Researcher: The target is a GmrSD restriction endonucleases C-terminal domain-containing protein, possibly just one domain of it. The site spans helices and loops, with acidic residues beside a hydrophobic patch.

The target sequence is: MVTDSSCAATSGTWVSPYDNLTVTSASSLDIDHIVPLAEAWDSGASAWTTAQRQAFANDVTRPQLLAVSASTNRSKGDKDPAEWLPPVTGYRCTYVRAWVQVKYYYNLSVDSAEKTALSNVLAGC

The starting nanobody, numbered sequentially along its chain, is: EVQLLESGGGEVQPGGSLRLSCAASGFISRIKYISWYRQAPGKQREWVSTIKRSGGTLYAESVKGRFTISRDNAKNTLYLQMSSLRAEDTAVYYCAKRPDVDDGVTNFEELQPYWGQGTLVTVKP

Folding the sequences together gives this model.
Amino acid sequence: MVTDSSCAATSGTWVSPYDNLTVTSASSLDIDHIVPLAEAWDSGASAWTTAQRQAFANDVTRPQLLAVSASTNRSKGDKDPAEWLPPVTGYRCTYVRAWVQVKYYYNLSVDSAEKTALSNVLAGC
Amino acid sequence: EVQLLESGGGEVQPGGSLRLSCAASGFISRIKYISWYRQAPGKQREWVSTIKRSGGTLYAESVKGRFTISRDNAKNTLYLQMSSLRAEDTAVYYCAKRPDVDDGVTNFEELQPYWGQGTLVTVKP
Repeated sequence: MVTDSSCAATSGTWVSPYDNLTVTSASSLDIDHIVPLAEAWDSGASAWTTAQRQAFANDVTRPQLLAVSASTNRSKGDKDPAEWLPPVTGYRCTYVRAWVQVKYYYNLSVDSAEKTALSNVLAGC
Repeated sequence: EVQLLESGGGEVQPGGSLRLSCAASGFISRIKYISWYRQAPGKQREWVSTIKRSGGTLYAESVKGRFTISRDNAKNTLYLQMSSLRAEDTAVYYCAKRPDVDDGVTNFEELQPYWGQGTLVTVKP
């Protein structure tokens, strides 16, 4: 569900970018935080004000929010790119670019395993 | 259900070193994110460092290069090696894990760690 279309969240068919599944029911869609709230918490958001954390969680300007199938979103959980990448390989460049953009904008920390995983995907972009 | 107990605090001179330990009642290897926090008198509790299950480590800017987080899965123990200690490092130090959450977390308040008693580190002026 994209916030630009906040009034029309459930109409039509949606192809979930993570797995290319066609979803026809709003109950089978989640709005995913590209960088999970838990990952952000552990990477520096625990030091933010409440207003800053809210801005991160609801950001519609950076590529933080994405409508995806609920099943694949549960598989992702709070994992970083060293632990999980979208099953659809063709989406991985977009996913990793979004991850980097969000963490950069919010000055969140990146660990060495995460950086390696991000770099590996970006090398094939 | 994992209980965490901090130890190793004490008094130290400026420039000195201490190693804090955090013993777990359950398997530390199953904890996705485990962290050290500290609270100085009259201050808010602040994040110090995190170690991920993947082995990735993260540090607050104020302690980078001086503190090292590690864990020993065989001994079921988390460590914080502190060196080049300063008066401003005086605090009660807490080992904590945040609640395990799925990607459905809707606000950061769901991530507040459960706190124990902590261990006091005093750096003499």

Modeller: All structures and binding effects here come from computational prediction, with no laboratory measurement behind them. Mutated positions belong to the nanobody, and the residues they touch belong to the target.

Researcher: What happens with arginine 98 to asparagine and valine 101 to leucine, in CDR3?

Modeller: Arg98 forms salt bridges with the target's Asp42 and Asp78, while Val101 grazes Ala38 and Asp78. The mutant ranks lower than the starting design, our reference until something beats it. Its placement is too uncertain to describe contacts. Losing a positive charge may hurt, but the two mutations are not separated.

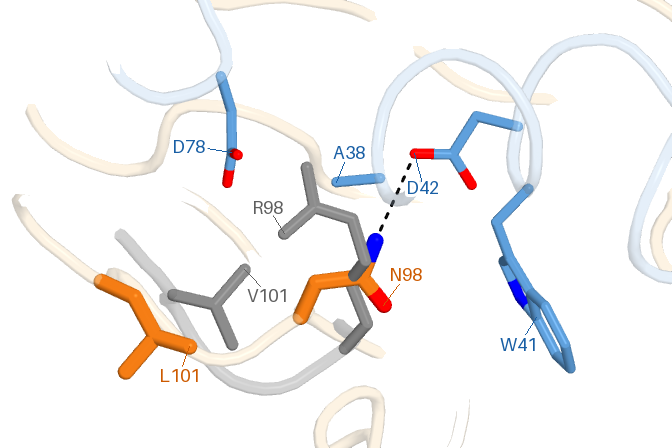
Arginine 98 to asparagine and valine 101 to leucine, with old side chains gray, new ones orange, and target residues including Asp42 and Asp78 blue. Only one of the repeated predictions is pictured each time, with dashes for its possible hydrogen bonds; the discussion ignores those that don't recur across predictions.

Researcher: And asparagine 107 to serine with glutamine 112 to asparagine?

Modeller: Asn107 brushes Leu37, and Gln112 rests against Trp41. Predicted affinity is about the same. Ser107 keeps the faint contact, while the shorter Asn112 hardly reaches Trp41, suggesting that glutamine's packing contributes little.

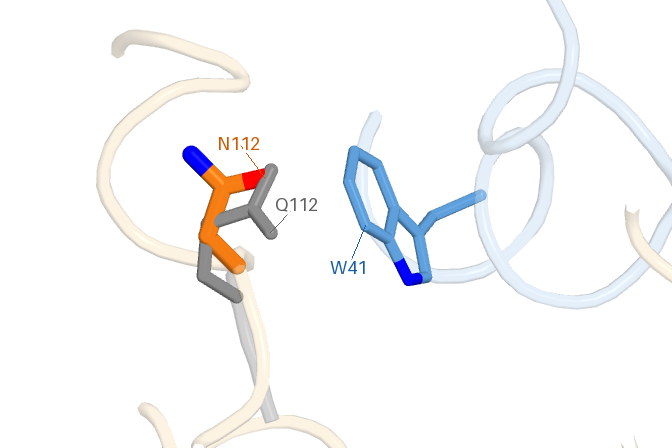
Glutamine 112 to asparagine beside target Trp41.

Researcher: What about valine 105 to aspartate?

Modeller: Val105 lies against Leu37. The mutant ranks level with the reference. Asp105 hydrogen-bonds to His33 and Asn73 but sits near Asp30 and Asp32, so repulsion and lost packing may cancel the new bonds.

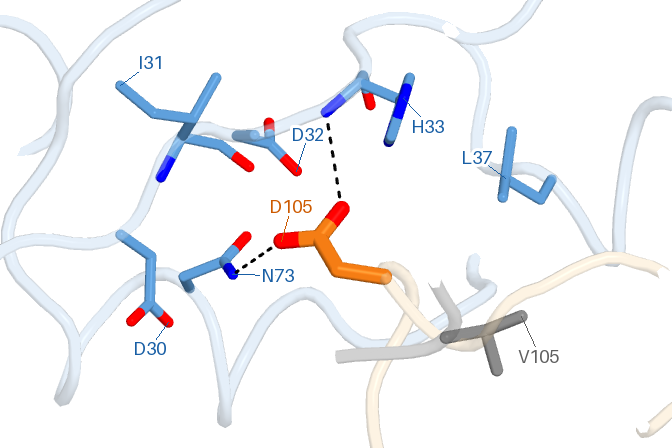
Valine 105 to aspartate, with target Asp30, Asp32, His33, Leu37 and Asn73.

Researcher: Suppose we take valine 105 to threonine and glutamine 112 to threonine.

Modeller: The original residues contact Leu37 and Trp41, respectively. The ranking hardly moves. Thr105, branched like valine, preserves the Leu37 contact. Thr112 only skims Trp41, though the nanobody's Pro113 now meets that ring and may compensate.

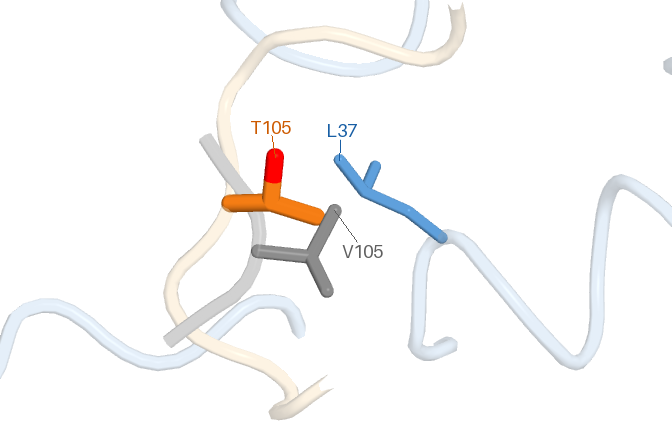
Valine 105 to threonine beside target Leu37.

Researcher: How does aspartate 103 to serine fare?

Modeller: Asp103 touches Asn73 and hydrogen-bonds to the Arg74 backbone, close to the like-charged Asp30. Affinity is expected to stay similar. Ser103 leans on Arg74, perhaps trading a hydrogen bond for less repulsion.

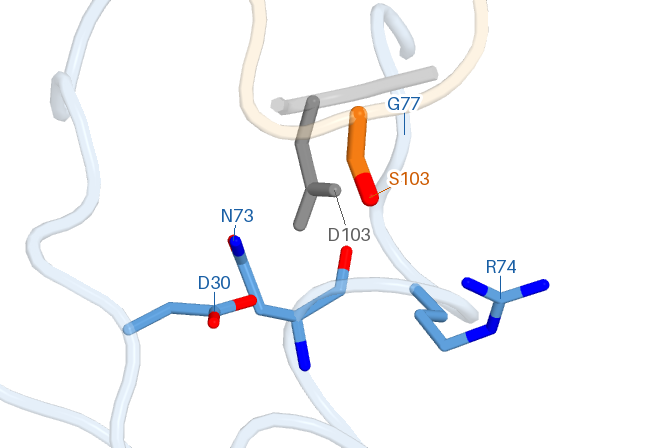
Aspartate 103 to serine, with target Asp30, Asn73 and Arg74.

Researcher: What about tyrosine 33 to arginine, in CDR1?

Modeller: Tyr33 rests against Asp42. This mutant is predicted to bind far more tightly and becomes the reference. Arg33 keeps that contact, forms salt bridges with Glu39, Asp42 and Glu83, and hydrogen-bonds to the Asp78 backbone. The nanobody's Trp47 and Thr50 also settle against Asp42. A long, positive side chain probably suits this cluster of carboxylates much better than a neutral ring.

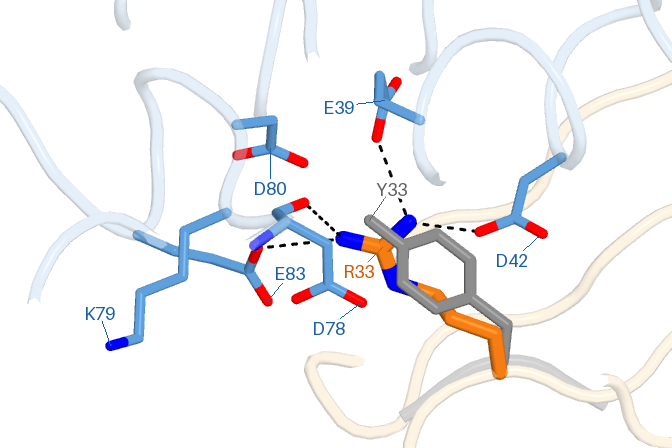
Tyrosine 33 to arginine among target Glu39, Asp42, Asp78 and Glu83.

Researcher: And valine 101 to serine with asparagine 107 to valine?

Modeller: Val101 lightly contacts Ala38 and Asp78, as Asn107 does Leu37. The prediction is essentially a tie. Ser101 hydrogen-bonds to Asp78, Val107 stays peripheral, and the nanobody's Asp103 loses packing against Arg74. The new bond may do little more than replace one to water.

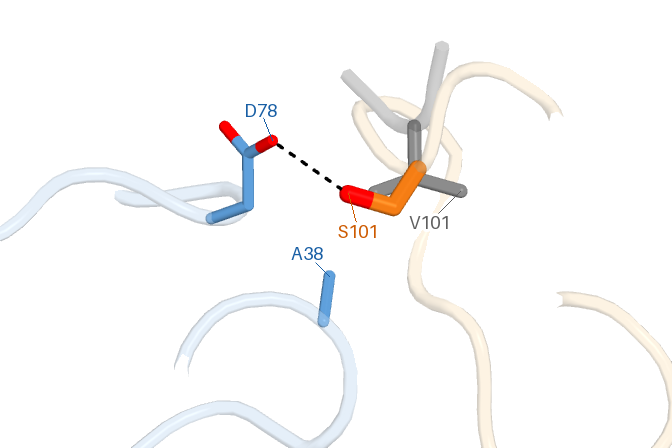
Valine 101 to serine near target Ala38 and Asp78.

Researcher: What do glycine 104 to tyrosine and glutamate 110 to tyrosine do?

Modeller: Neither original residue has a steady partner. The mutant ranks alongside the reference. Tyr104 lies against Arg74 and hydrogen-bonds to it, while Tyr110 finds no lasting contact. Extra contact with Arg74 apparently adds little.

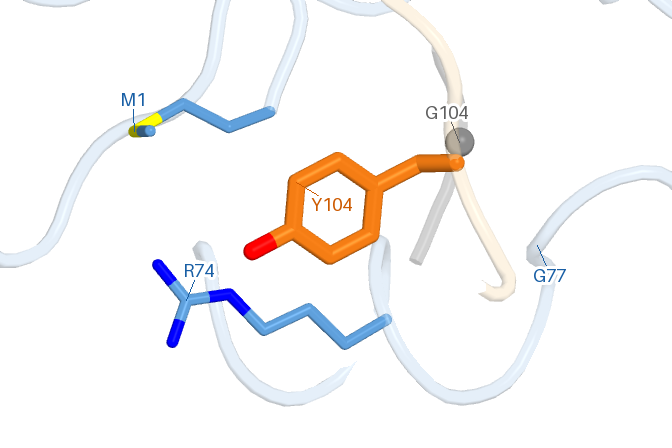
Glycine 104 to tyrosine near target Arg74 and Gly77.

Researcher: In CDR2, how about threonine 50 to tyrosine and threonine 57 to proline?

Modeller: Thr50 touches Asp42 and hydrogen-bonds to its backbone, and Thr57 grazes Asp111. The pair is expected to reduce affinity. Tyr50 meets Asp42 without that bond, and Pro57 has no stable partner. In the nanobody framework, Tyr37 loses its hydrogen bond to Trp41, and Trp47 its packing against Asp42 and Ser43. The larger ring may crowd the interface, or proline may distort the loop.

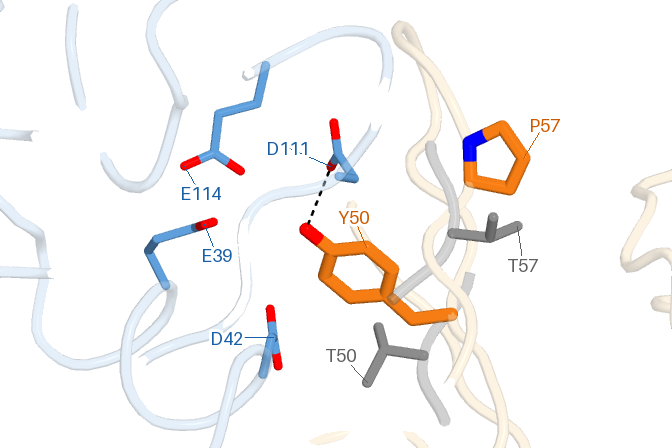
Threonine 50 to tyrosine and threonine 57 to proline, with target Asp42 and Asp111.

Researcher: And threonine 57 to lysine with threonine 106 to aspartate?

Modeller: Thr57 just reaches Asp111, and Thr106 brushes His33 and Leu37. The mutant comes out ahead in the prediction, so both mutations enter the reference. Lys57 still only grazes Asp111, and Asp106 only Leu37, so contacts do not explain the gain. Longer-range attraction between lysine and the acidic surface is one possibility.

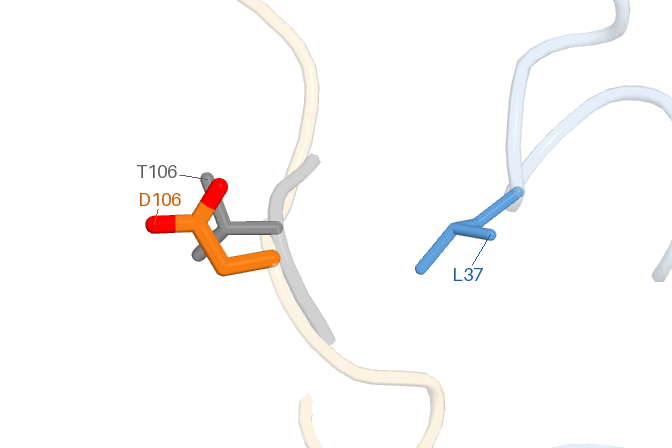
Threonine 106 to aspartate beside target Leu37.

Researcher: What happens with lysine 57 to threonine and glutamate 109 to glycine?

Modeller: Lys57 has that faint Asp111 contact, and Glu109 has no steady partner. This mutant ranks lower. The replacements look much the same at the interface, although the nanobody's Val105 loses its packing against Leu37. Removing lysine's charge could matter, but so could loosening CDR3 with glycine.

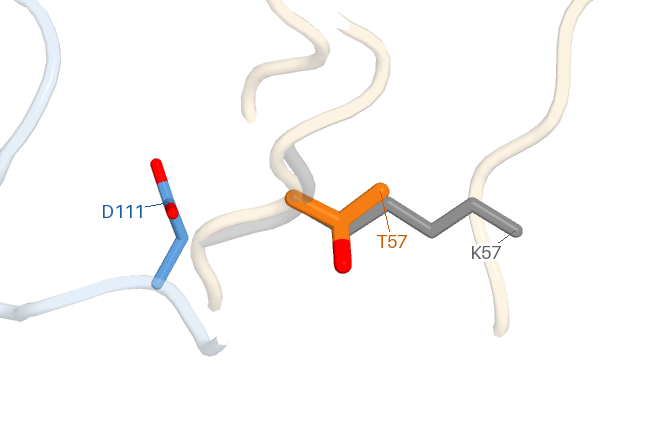
Lysine 57 to threonine beside target Asp111.

Researcher: How about arginine 33 to tyrosine with aspartate 103 to tryptophan?

Modeller: Arg33 bridges to Glu39, Asp42 and Glu83, and Asp103 now pairs with Arg74. The mutant is predicted to bind far more weakly. Tyr33 contacts Asp42 and Asp78, and Trp103 lies against Arg74, but those salt bridges are gone. Given arginine's large effect alone, its removal is probably the main cause, though Trp103 may contribute.

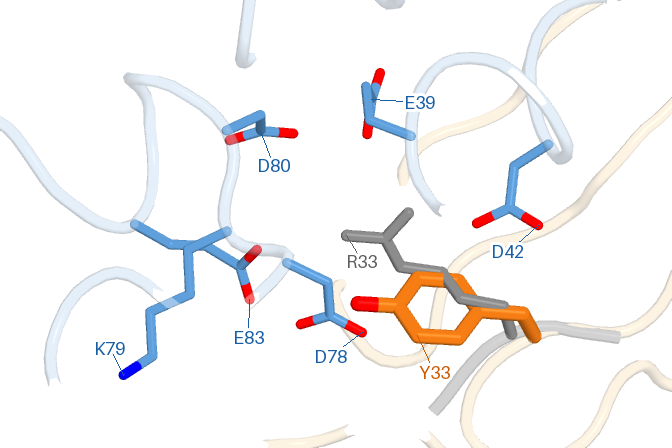
Arginine 33 to tyrosine among target Glu39, Asp42, Asp78 and Glu83.

Researcher: And tyrosine 59 to asparagine with glutamine 112 to phenylalanine?

Modeller: Tyr59 makes a backbone hydrogen bond with Ser109, and Gln112 sits against Trp41. The pair comes out behind in the prediction. Asn59 scarcely reaches Ser109, while Phe112 maintains contact with Trp41. The lost bond may be responsible, but neither mutation is isolated.

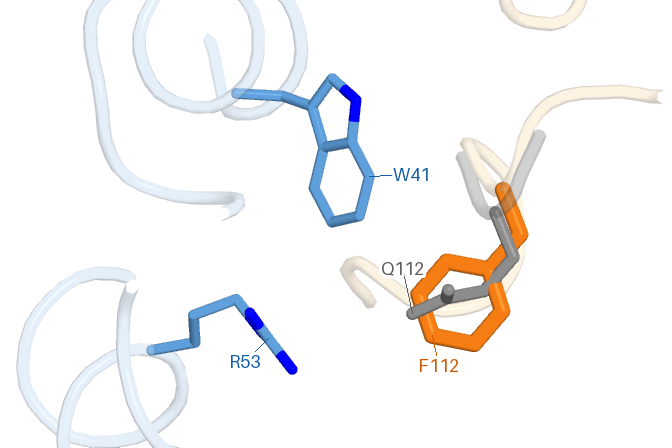
Glutamine 112 to phenylalanine, with target Trp41 and Arg53.

Researcher: What does glycine 56 to arginine do?

Modeller: Gly56 is in marginal contact with Asp111. Predicted affinity is about unchanged. Arg56 forms salt bridges with Asp80, Glu83 and Asp111, but the nanobody shifts, its Lys32 losing the bridge to Asp78 and its Arg33 the one to Glu83. Gains and losses seem to balance.

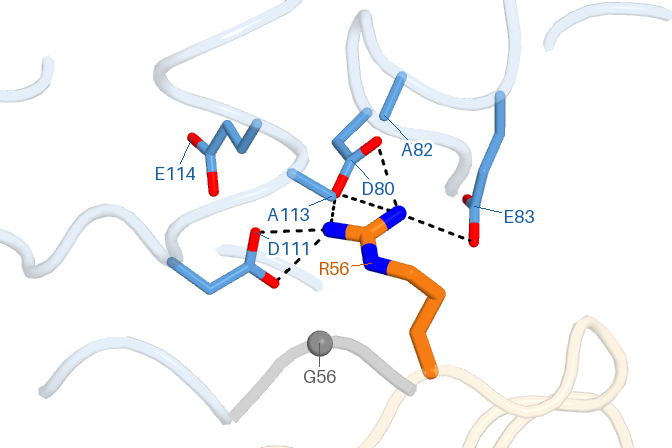
Glycine 56 to arginine near target Asp80, Glu83 and Asp111.

Researcher: And leucine 111 to phenylalanine?

Modeller: Leu111 nestles against Leu37, Ala38 and Trp41. The mutant ranks about equally. Phe111 touches the same residues, while the nanobody's Val101 and Val105 lose packing. The patch seems to accept a ring without rewarding its bulk.

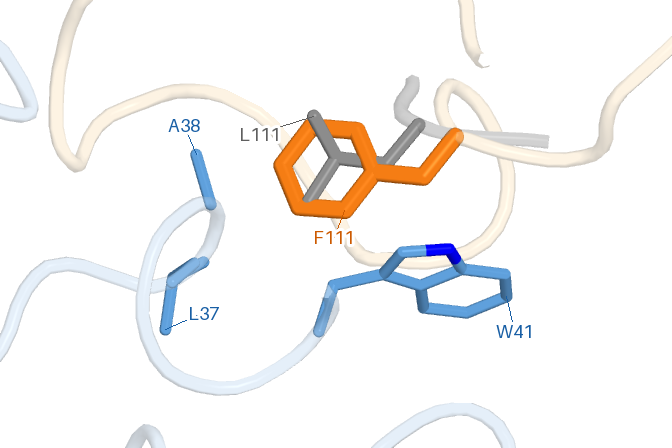
Leucine 111 to phenylalanine, with target Leu37, Ala38 and Trp41.

Researcher: What about arginine 98 to lysine and proline 99 to arginine?

Modeller: Arg98 touches Trp41 and bridges to Asp42 and Asp78, whereas Pro99 has no steady contact. The pair is expected to enhance affinity and joins the reference. Lys98 keeps the Asp42 bridge and lies against Ala38 and Trp41, while Arg99 finds no regular partner. The nanobody's Arg33 exchanges its Glu83 bridge for one to Asp78. That rearrangement or the added positive charge may help, but neither mutation can take sole credit.

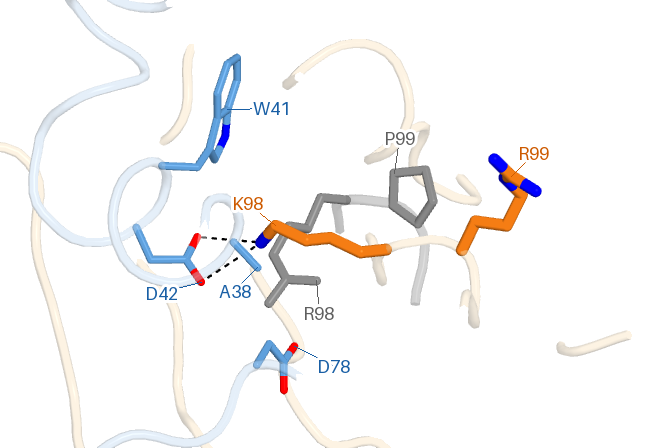
Arginine 98 to lysine and proline 99 to arginine, with target Ala38, Trp41, Asp42 and Asp78.

Researcher: How do leucine 58 to lysine and valine 105 to isoleucine fare?

Modeller: Leu58 contacts Asp42, Ser109 and Asp111, and Val105 meets Leu37. The ranking is similar, so the reference stands. Ile105 retains the Leu37 contact. Lys58 gains salt bridges to Glu39 and Glu114 and hydrogen bonds to Ser43 and Ser109, but approaches the target's Lys103. Repulsion and the cost of shedding water may offset those gains.

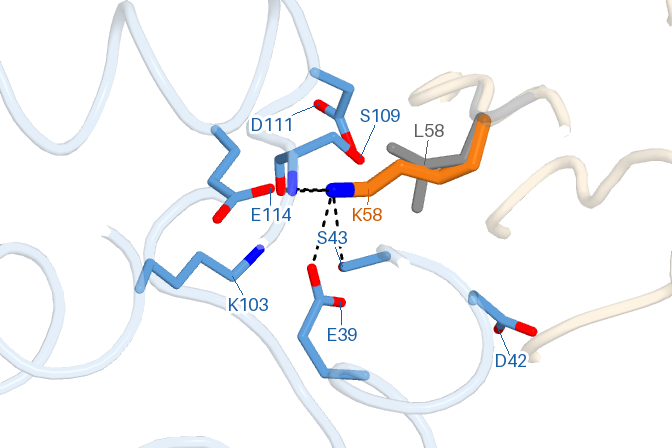
Leucine 58 to lysine among target Glu39, Ser43, Lys103, Ser109 and Glu114.

Researcher: Which design is best overall?

Modeller: It carries tyrosine 33 to arginine, threonine 57 to lysine, arginine 98 to lysine, proline 99 to arginine and threonine 106 to aspartate. It ranks far higher than the start, with a confidently predicted interface.

Its sequence is: EVQLLESGGGEVQPGGSLRLSCAASGFISRIKRISWYRQAPGKQREWVSTIKRSGGKLYAESVKGRFTISRDNAKNTLYLQMSSLRAEDTAVYYCAKKRDVDDGVDNFEELQPYWGQGTLVTVKP

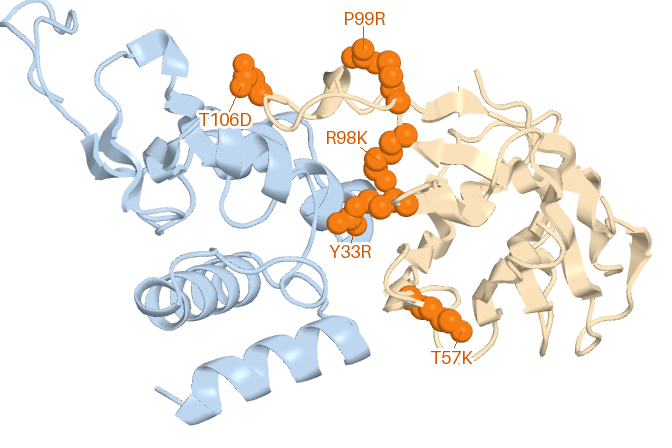
The whole final complex, with the target pale blue, the nanobody pale orange, and side chains that differ from the start as orange spheres.

Researcher: So what does this target want from a binder?

Modeller: The predictions favor well-placed positive charge, most clearly arginine at nanobody position 33, facing the target's Glu39, Asp42 and Asp78. Lys98 with Arg99, and Lys57 with Asp106, are supported as pairs. The nanobody's Lys32 and Lys52 supply further salt bridges, and its Phe108 covers the hydrophobic patch around target Leu37, Trp41 and Phe56, though no mutant probes those three.

Position 111 suits leucine or phenylalanine, while 105 tolerates varied side chains. The predictions also favor keeping the nanobody's small Thr50 and its Tyr59, and avoiding neutral replacements at 33 and 98, proline at 57 and glycine at 109, although only position 33 has evidence from a single mutation. Extra bulk or salt bridges bring no expected benefit where they displace existing contacts or put like charges together.